The target was a DUF2188 domain-containing protein from Acidobacteriota.

Target sequence: MRADRVEISWDAGKSNWLLRIESGEEVIRRHCKIPKDADEQTLRSAAQKTIQDEGYEPDVPELSIRR

Starting antibody Fv, with heavy (H:) and light (L:) chains each numbered sequentially: VH: QVQLVQSGAEVKKPGSSVKVSCKASGGSIEDFWVSWVRQAPGQGLEWMGWIDPYEGETNYAQKFQGRVIITADESSNTAYMELNSLKSEDTAVYYCAKSLSSKSGGTIIVGPNAFEIWGQGTMVTVSS VL: DIVLTQTPLSLPVSLGDQASISCRSSQSLLSSNGNTYLHWYLQKPGQSPKLLIYKVSNRASGVPDRFSGSGSGTDFTLKISRVEAEDLGVYFCSQTRFRDPPTFGAGTKLELK

Backbone model:
């Protein structure tokens, strides 16, 4: 199953990173325990691992990062 | 198991407003979308709008745009629906409903889906 | 808006009968994620609707296996293999396609002959 869009963003209310996966009518949310000041490569690696763990294709067509 | 309990019946005059509450128990309201659906006497079901309480995002049926306000309060685990400028045709039972969602292993799946759990309904009567 | 047309509007049965209710959608309910967002509810007199079937054929928690859903695209069917007294009421189909407002069929009243 392939995700339509993937976003990782800082969730100030939870003081953690939020991974958001969109697939059709579903929105999948998971928080990732990563330092707030993590660099982009660290965030992409964590997002990719989480996407695979949730059972999506390893190649994500669109991944955005929002600090 | 999530349960939704609504506020009691109300009798209103035309031109006034009503605000119906929908308190969730057995789960956090942030973990699912809430819709409001009404049913006029002897009629079918009519969707009014939904809220994602986690993000605060709302969507309203065009028929109610400008008259309906849907909100949520995470601290009280309660969603609200306010309908303004009431008319006699707004006489109906108003339901809140939880969209099907899942929460497992730190993962939450939400979005538009079947209405898994319904409140008991709130009768709103609008009469002169 | 997506229109759902249910047939029949009234379905008289005897207890123990098989019942079949049709729902036709004005548009395909198939999503880009491969799921089809057609659902079934039962509303008993004086009660809130209760979810029976979601995404065509999935039974909700606590729903007996005598209820089954089928269909694809625009044509859907709810079947009750052996009607019991607790099954009487009004059945609604509903759709929840993203970017479309949720809509409901007009209902099918399942009642004793």

All structures and changes in binding described here were predicted by computation, and none was measured.

The first mutant carried L:T96→V in CDR-L3, where the threonine only grazed target E25. The replacement was predicted to be harmless, and the starting design remained the running best. Valine grazed E25 in the same way, while L:F98 came to rest against target V27 and L:R97 lost its salt bridge to E25. Valine has nearly the shape of threonine but lacks the hydroxyl, which apparently mattered little in this pose.

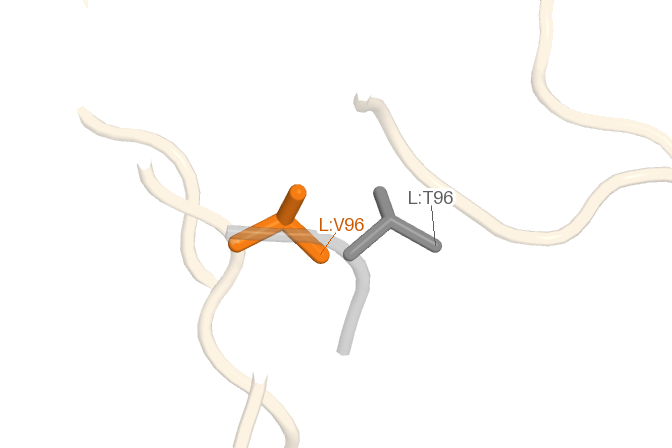
L:T96→V is shown with no target residue near enough to draw, in the close-up colours of gray for the old side chain, orange for the new and blue for the target. Here and below, any dashes link polar atoms that lie close in one sampled model; only those that persist from model to model count as bonds in the text.

H:G105→T altered a CDR-H3 glycine that lay in marginal contact with target R30. This mutant was predicted to bind much worse and was discarded. It could not be placed on the target with confidence, so its contacts were unknown. Glycine permits backbone angles that a β-branched residue resists, and the loop may have needed that freedom here.

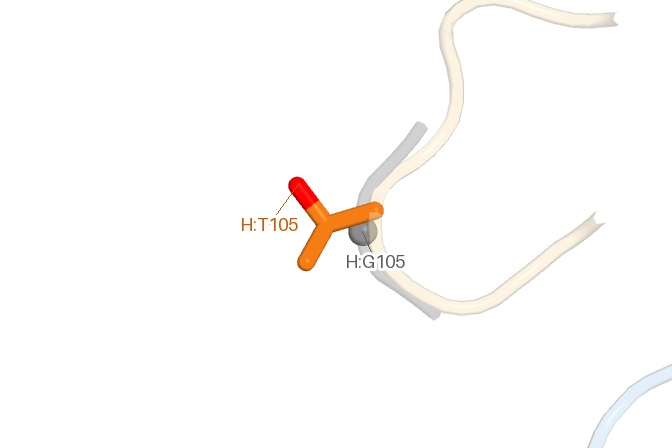
H:G105→T is shown, with no target residue close enough to be drawn.

Further along CDR-H3, H:V110→I replaced a valine that lay against V27, in a target strand, and formed a backbone-to-backbone hydrogen bond with it. The replacement was predicted to diminish binding and was not kept. No reliable pose emerged. Isoleucine is only a methylene larger than valine, so one possibility is that the closely paired backbones left little room for extra bulk.

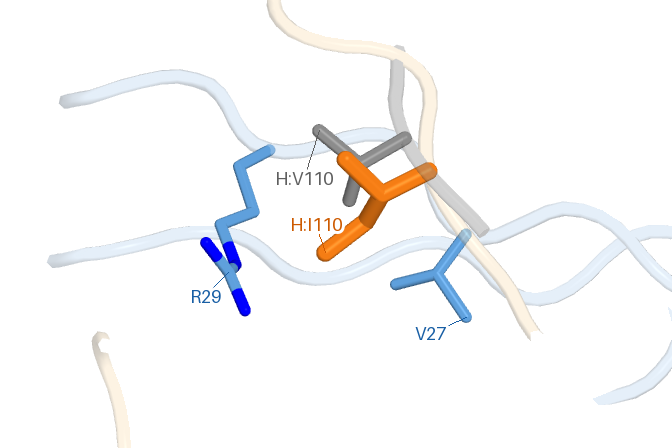
H:V110→I is shown with target V27 and R29.

In CDR-H2, H:Y54→P exchanged a tyrosine that hydrogen-bonded to target D11 and leaned on target L18 and R29. Proline was predicted to destabilize the complex, and the tyrosine stayed. The model gave no trustworthy arrangement for the mutant. Proline supplies neither a hydroxyl nor a broad aromatic face, and it also constrains the backbone; any of these differences could have contributed.

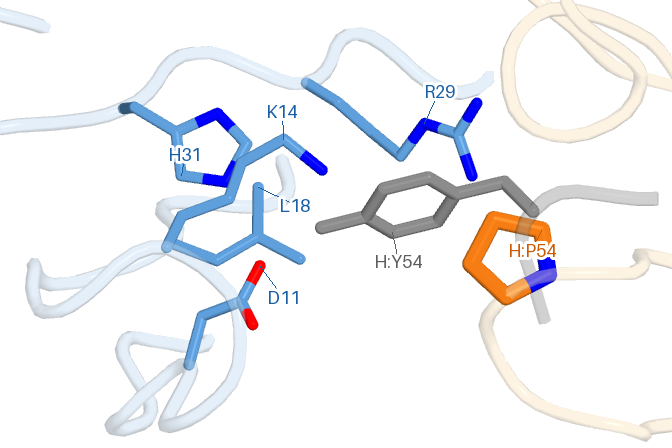
H:Y54→P is shown with target D11, K14, L18, R29 and H31.

L:S31→K put a positive charge in CDR-L1, in place of a serine that hydrogen-bonded to E25 in a target loop. Predicted binding was essentially unchanged, as was the running best. The lysine lay along target G24 and E25 and formed a salt bridge with the latter. L:Y37 and L:F98 gained packing against target E26 and V27, respectively, but H:Y54 drew away from target L18 and the L:R97 salt bridge disappeared. The lysine may simply have taken over from the arginine as the partner of E25.

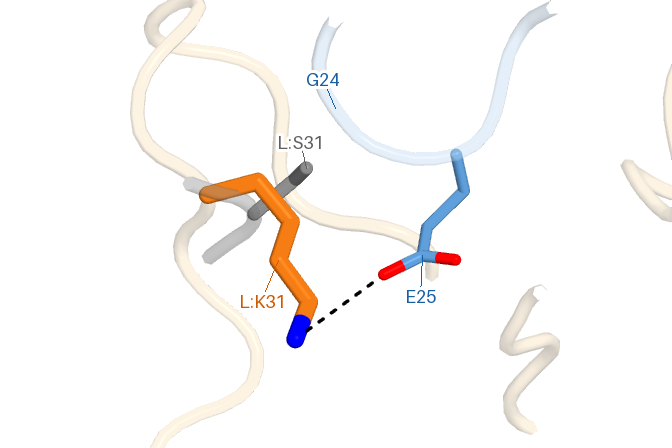
L:S31→K is shown with target G24 and E25.

The opposite charge came with L:S31→D, at the same serine that bonded to target E25. Aspartate was predicted to be neither helpful nor harmful and was not adopted. It rested against E25 and hydrogen-bonded to its backbone, although this brought like charges together. L:N33 gained a hydrogen bond to target S23, and the L:R97 salt bridge was again lost. Since serine, lysine and aspartate fared alike, charge at this position seemed unimportant in the starting pose.

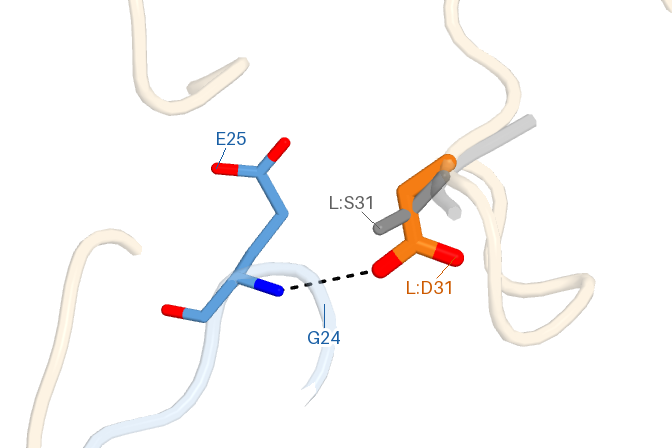
L:S31→D is shown with target G24 and E25.

H:N113→T concerned a CDR-H3 asparagine that had no persistent contact with the target. The replacement was predicted to boost binding greatly, and the mutant became the running best. Threonine made no persistent contact either, but the pose shifted. H:Y54 now packed against target K14, the framework residue H:E74 formed a salt bridge with that lysine, and H:E55 formed one with target R29. H:E30 and H:I108 gave up their backbone hydrogen bonds to R29, and H:I108 its packing there.

The pairing of CDR-H3 with the target strand had slipped by one residue, so that H:T107 bonded to the backbone of R29 and H:I109 to that of V27. Threonine may have acted indirectly, by favoring a different loop conformation, although the contacts did not reveal how.

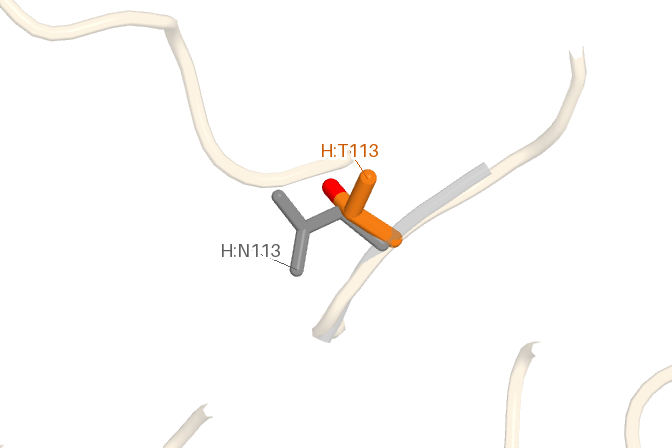
H:N113→T is shown with the old binder laid onto the new pose and no target residue near enough to draw.

On this background, H:I109→R + L:P102→I replaced the isoleucine that paired with target V27 and packed against V27 and R29, together with a CDR-L3 proline that had no lasting target contact. The pair was predicted to be very harmful and was dropped. The mutant lacked a dependable pose. A long, positive side chain would plausibly suit the patch beside R29 poorly, but losing the proline could also have disturbed CDR-L3, and the two effects could not be separated.

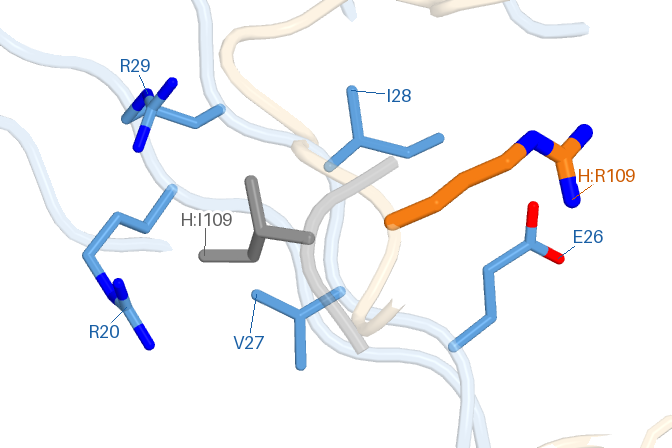
H:I109→R is shown with target R20, E26, V27, I28 and R29, the mutant being laid onto the earlier design's pose.

L:R99→S + L:D100→P changed adjacent CDR-L3 residues. The arginine formed a salt bridge with target E25 in the running best, whereas the aspartate had no regular partner on the target. The mutant was predicted to bind far worse and was set aside. Neither new residue held a target contact. In the heavy chain, H:S104 lost its backbone hydrogen bond to target R30 and its packing on E54, and H:I109 no longer packed against V27. Removing the salt bridge, stiffening the loop, or both may therefore have unsettled CDR-H3 as well.

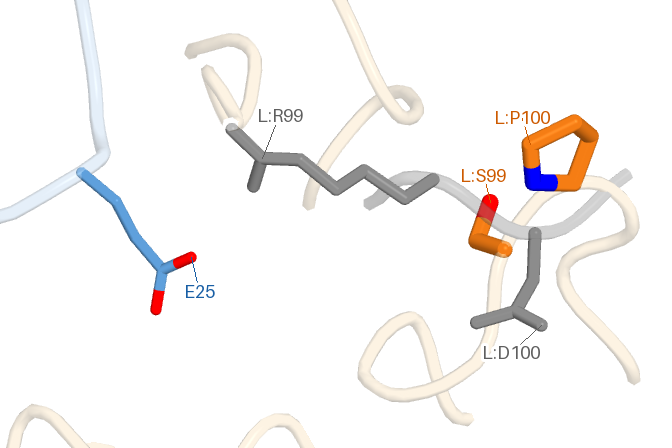
L:R99→S + L:D100→P is shown with target E25.

H:G106→I + H:I108→L acted on either side of H:T107. The glycine brushed target I28, R29 and R30, and the isoleucine brushed E26, V27 and I28. Together the replacements were predicted to destabilize the complex severely, and the running best stood. No pose could be assigned with confidence. Putting a bulky, branched residue in place of glycine was the more drastic change and the likelier cause, though this mutant alone could not establish that.

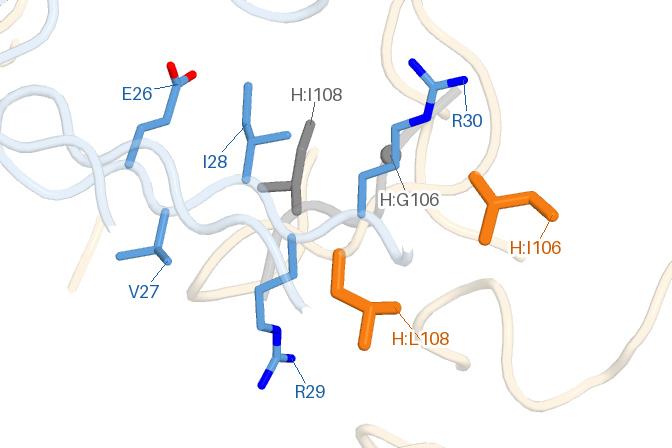
H:G106→I + H:I108→L is shown with target E26, V27, I28, R29 and R30.

Both residues replaced in H:E55→L + H:T107→Q engaged target R29, the glutamate through a salt bridge and the threonine through packing and a backbone-to-backbone hydrogen bond. The combination was predicted to diminish binding sharply and was not retained. Glutamine kept the backbone bond and added another hydrogen bond to R29, though without the threonine's packing, while leucine scarcely reached the arginine. A neutral hydrogen bond was perhaps poor compensation for a charge pair and a close fit, but neither replacement was tested alone.

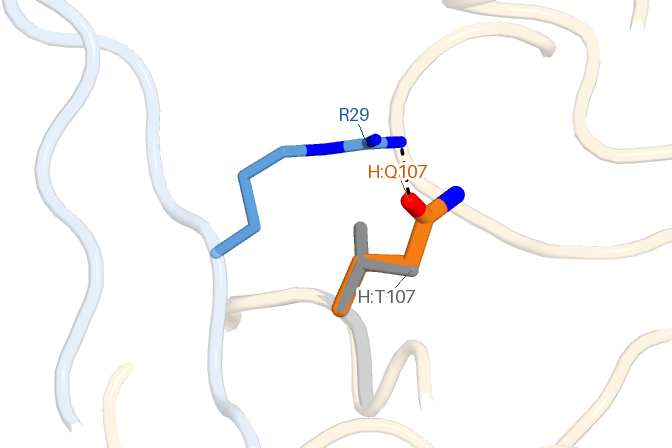
H:T107→Q is shown with target R29.

H:I109→Y changed only the isoleucine that bonded to the backbone of target V27 and sat against V27 and R29. This mutant was predicted to bind much worse, so isoleucine was retained. Tyrosine made only glancing contact with those residues, and the backbone bond was gone. The site probably needed a compact aliphatic side chain that let the two strands meet, a reading also consistent with the earlier mutant carrying arginine here.

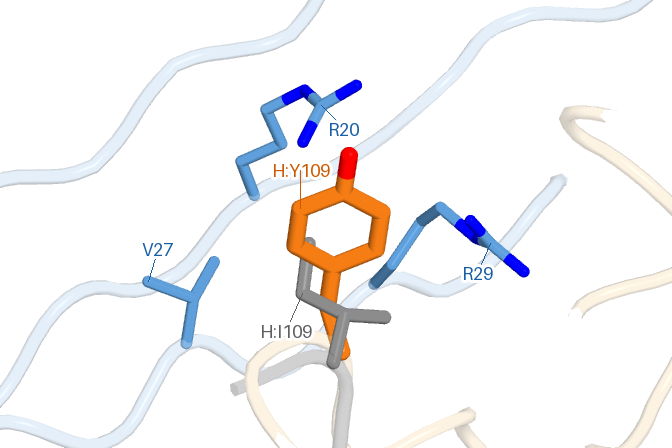
H:I109→Y is shown with target R20, V27 and R29.

H:G106→N gave a polar side chain to the glycine that skimmed target I28, R29 and R30. The replacement was predicted to be strongly harmful and was rejected. Asparagine lightly touched target R29, R30 and H31, and the pose moved. H:Y54 gained a hydrogen bond to H31, and H:E30 and H:I108 recovered their original backbone bonds to R29. Meanwhile, H:Y54 and H:E74 lost hold of K14, and H:E55 lost its salt bridge to R29. This partial return to the starting arrangement, taken with the earlier isoleucine mutant, suggested that the shifted pose needed the small size or flexibility of glycine here.

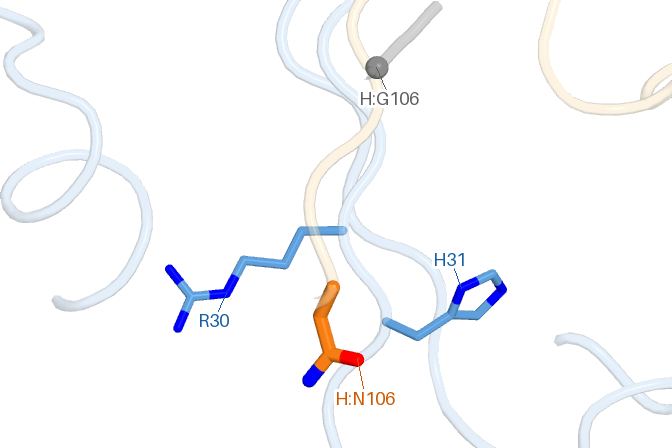
H:G106→N is shown with target R30 and H31, the old binder being laid onto the new pose.

H:I108→L + H:V110→T replaced the isoleucine that lightly contacted target E26, V27 and I28 and the valine that packed against V27. The pair was predicted to stabilize the complex, and this mutant became the running best. Leucine settled against E26. Threonine preserved the packing on V27 and hydrogen-bonded to the backbone of target E25 and V27, while L:Y37 gained a hydrogen bond to E26. Threonine probably fitted because it offered a hydroxyl without exceeding the size of valine, although the gain could not be assigned to either replacement. The result also pointed to H:G106→I as the likely liability in the earlier pair containing H:I108→L.

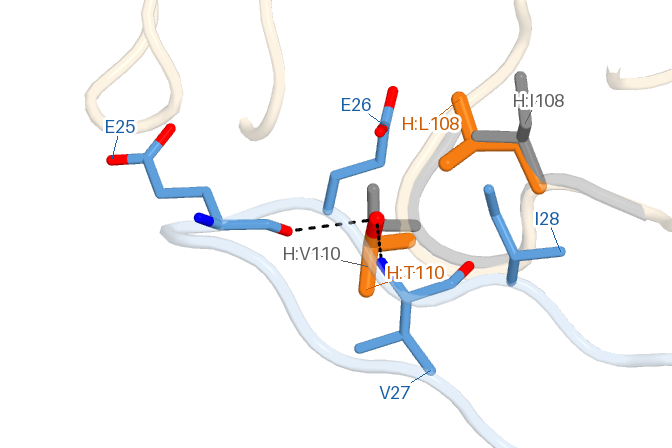
H:I108→L + H:V110→T is shown with target E25, E26, V27 and I28.

L:T96→V was then made in the new running best, where this threonine had no consistent target contact. Here it was predicted to diminish binding greatly and was not carried forward. Valine likewise stayed clear of the target, and L:F98 lost its packing against target E26, a small change that did not explain so large an effect. The hydroxyl may have supported the loops in the shifted pose while being dispensable in the original one.

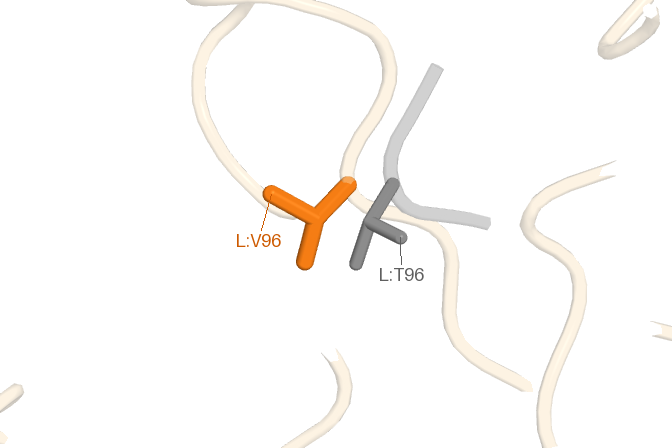
L:T96→V is shown, with no target residue close enough to be drawn.

The best design overall carried H:I108→L + H:V110→T + H:N113→T. It was predicted to bind far better than the starting design, with moderate confidence in the modelled interface.

Final sequence: VH: QVQLVQSGAEVKKPGSSVKVSCKASGGSIEDFWVSWVRQAPGQGLEWMGWIDPYEGETNYAQKFQGRVIITADESSNTAYMELNSLKSEDTAVYYCAKSLSSKSGGTLITGPTAFEIWGQGTMVTVSS VL: DIVLTQTPLSLPVSLGDQASISCRSSQSLLSSNGNTYLHWYLQKPGQSPKLLIYKVSNRASGVPDRFSGSGSGTDFTLKISRVEAEDLGVYFCSQTRFRDPPTFGAGTKLELK

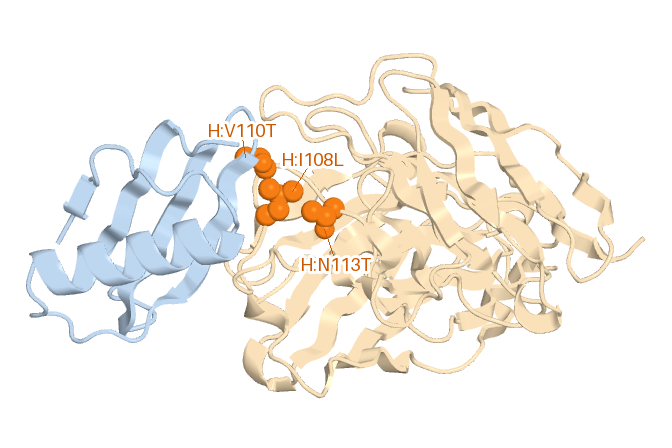
The whole final complex is shown, with the target pale blue, the binder pale orange and the side chains that differ from the start as orange spheres.

Taken together, the predictions favored a CDR-H3 paired with the target strand, with H:T107 bonded to the backbone of R29 and a compact hydrophobic H:I109 against V27. The preferred design flanked that isoleucine with an aliphatic H:L108 on E26 and a small, hydroxyl-bearing H:T110. It also kept glycine at H:105 and H:106, and had threonine at H:113, away from the target. H:S102, H:K103 and H:S104 held E54 in the target helix.

Around this core, the favored interface met the target's basic residues with acids, placing H:D52 and H:E55 at R29 and H:E30 and H:E74 at K14. The aromatic H:Y54 packed against both basic residues and hydrogen-bonded to target D11. On the light chain, the polar L:N33, L:N35 and L:Y37 hydrogen-bonded to target E26, while L:F98 covered E25 and E26. The predictions argued against replacing either glycine, enlarging H:109 or H:110, or putting proline at H:54, and less directly against removing H:E55 or L:R99. They also favored keeping L:T96, whose replacement appeared harmless in one design but harmful in another.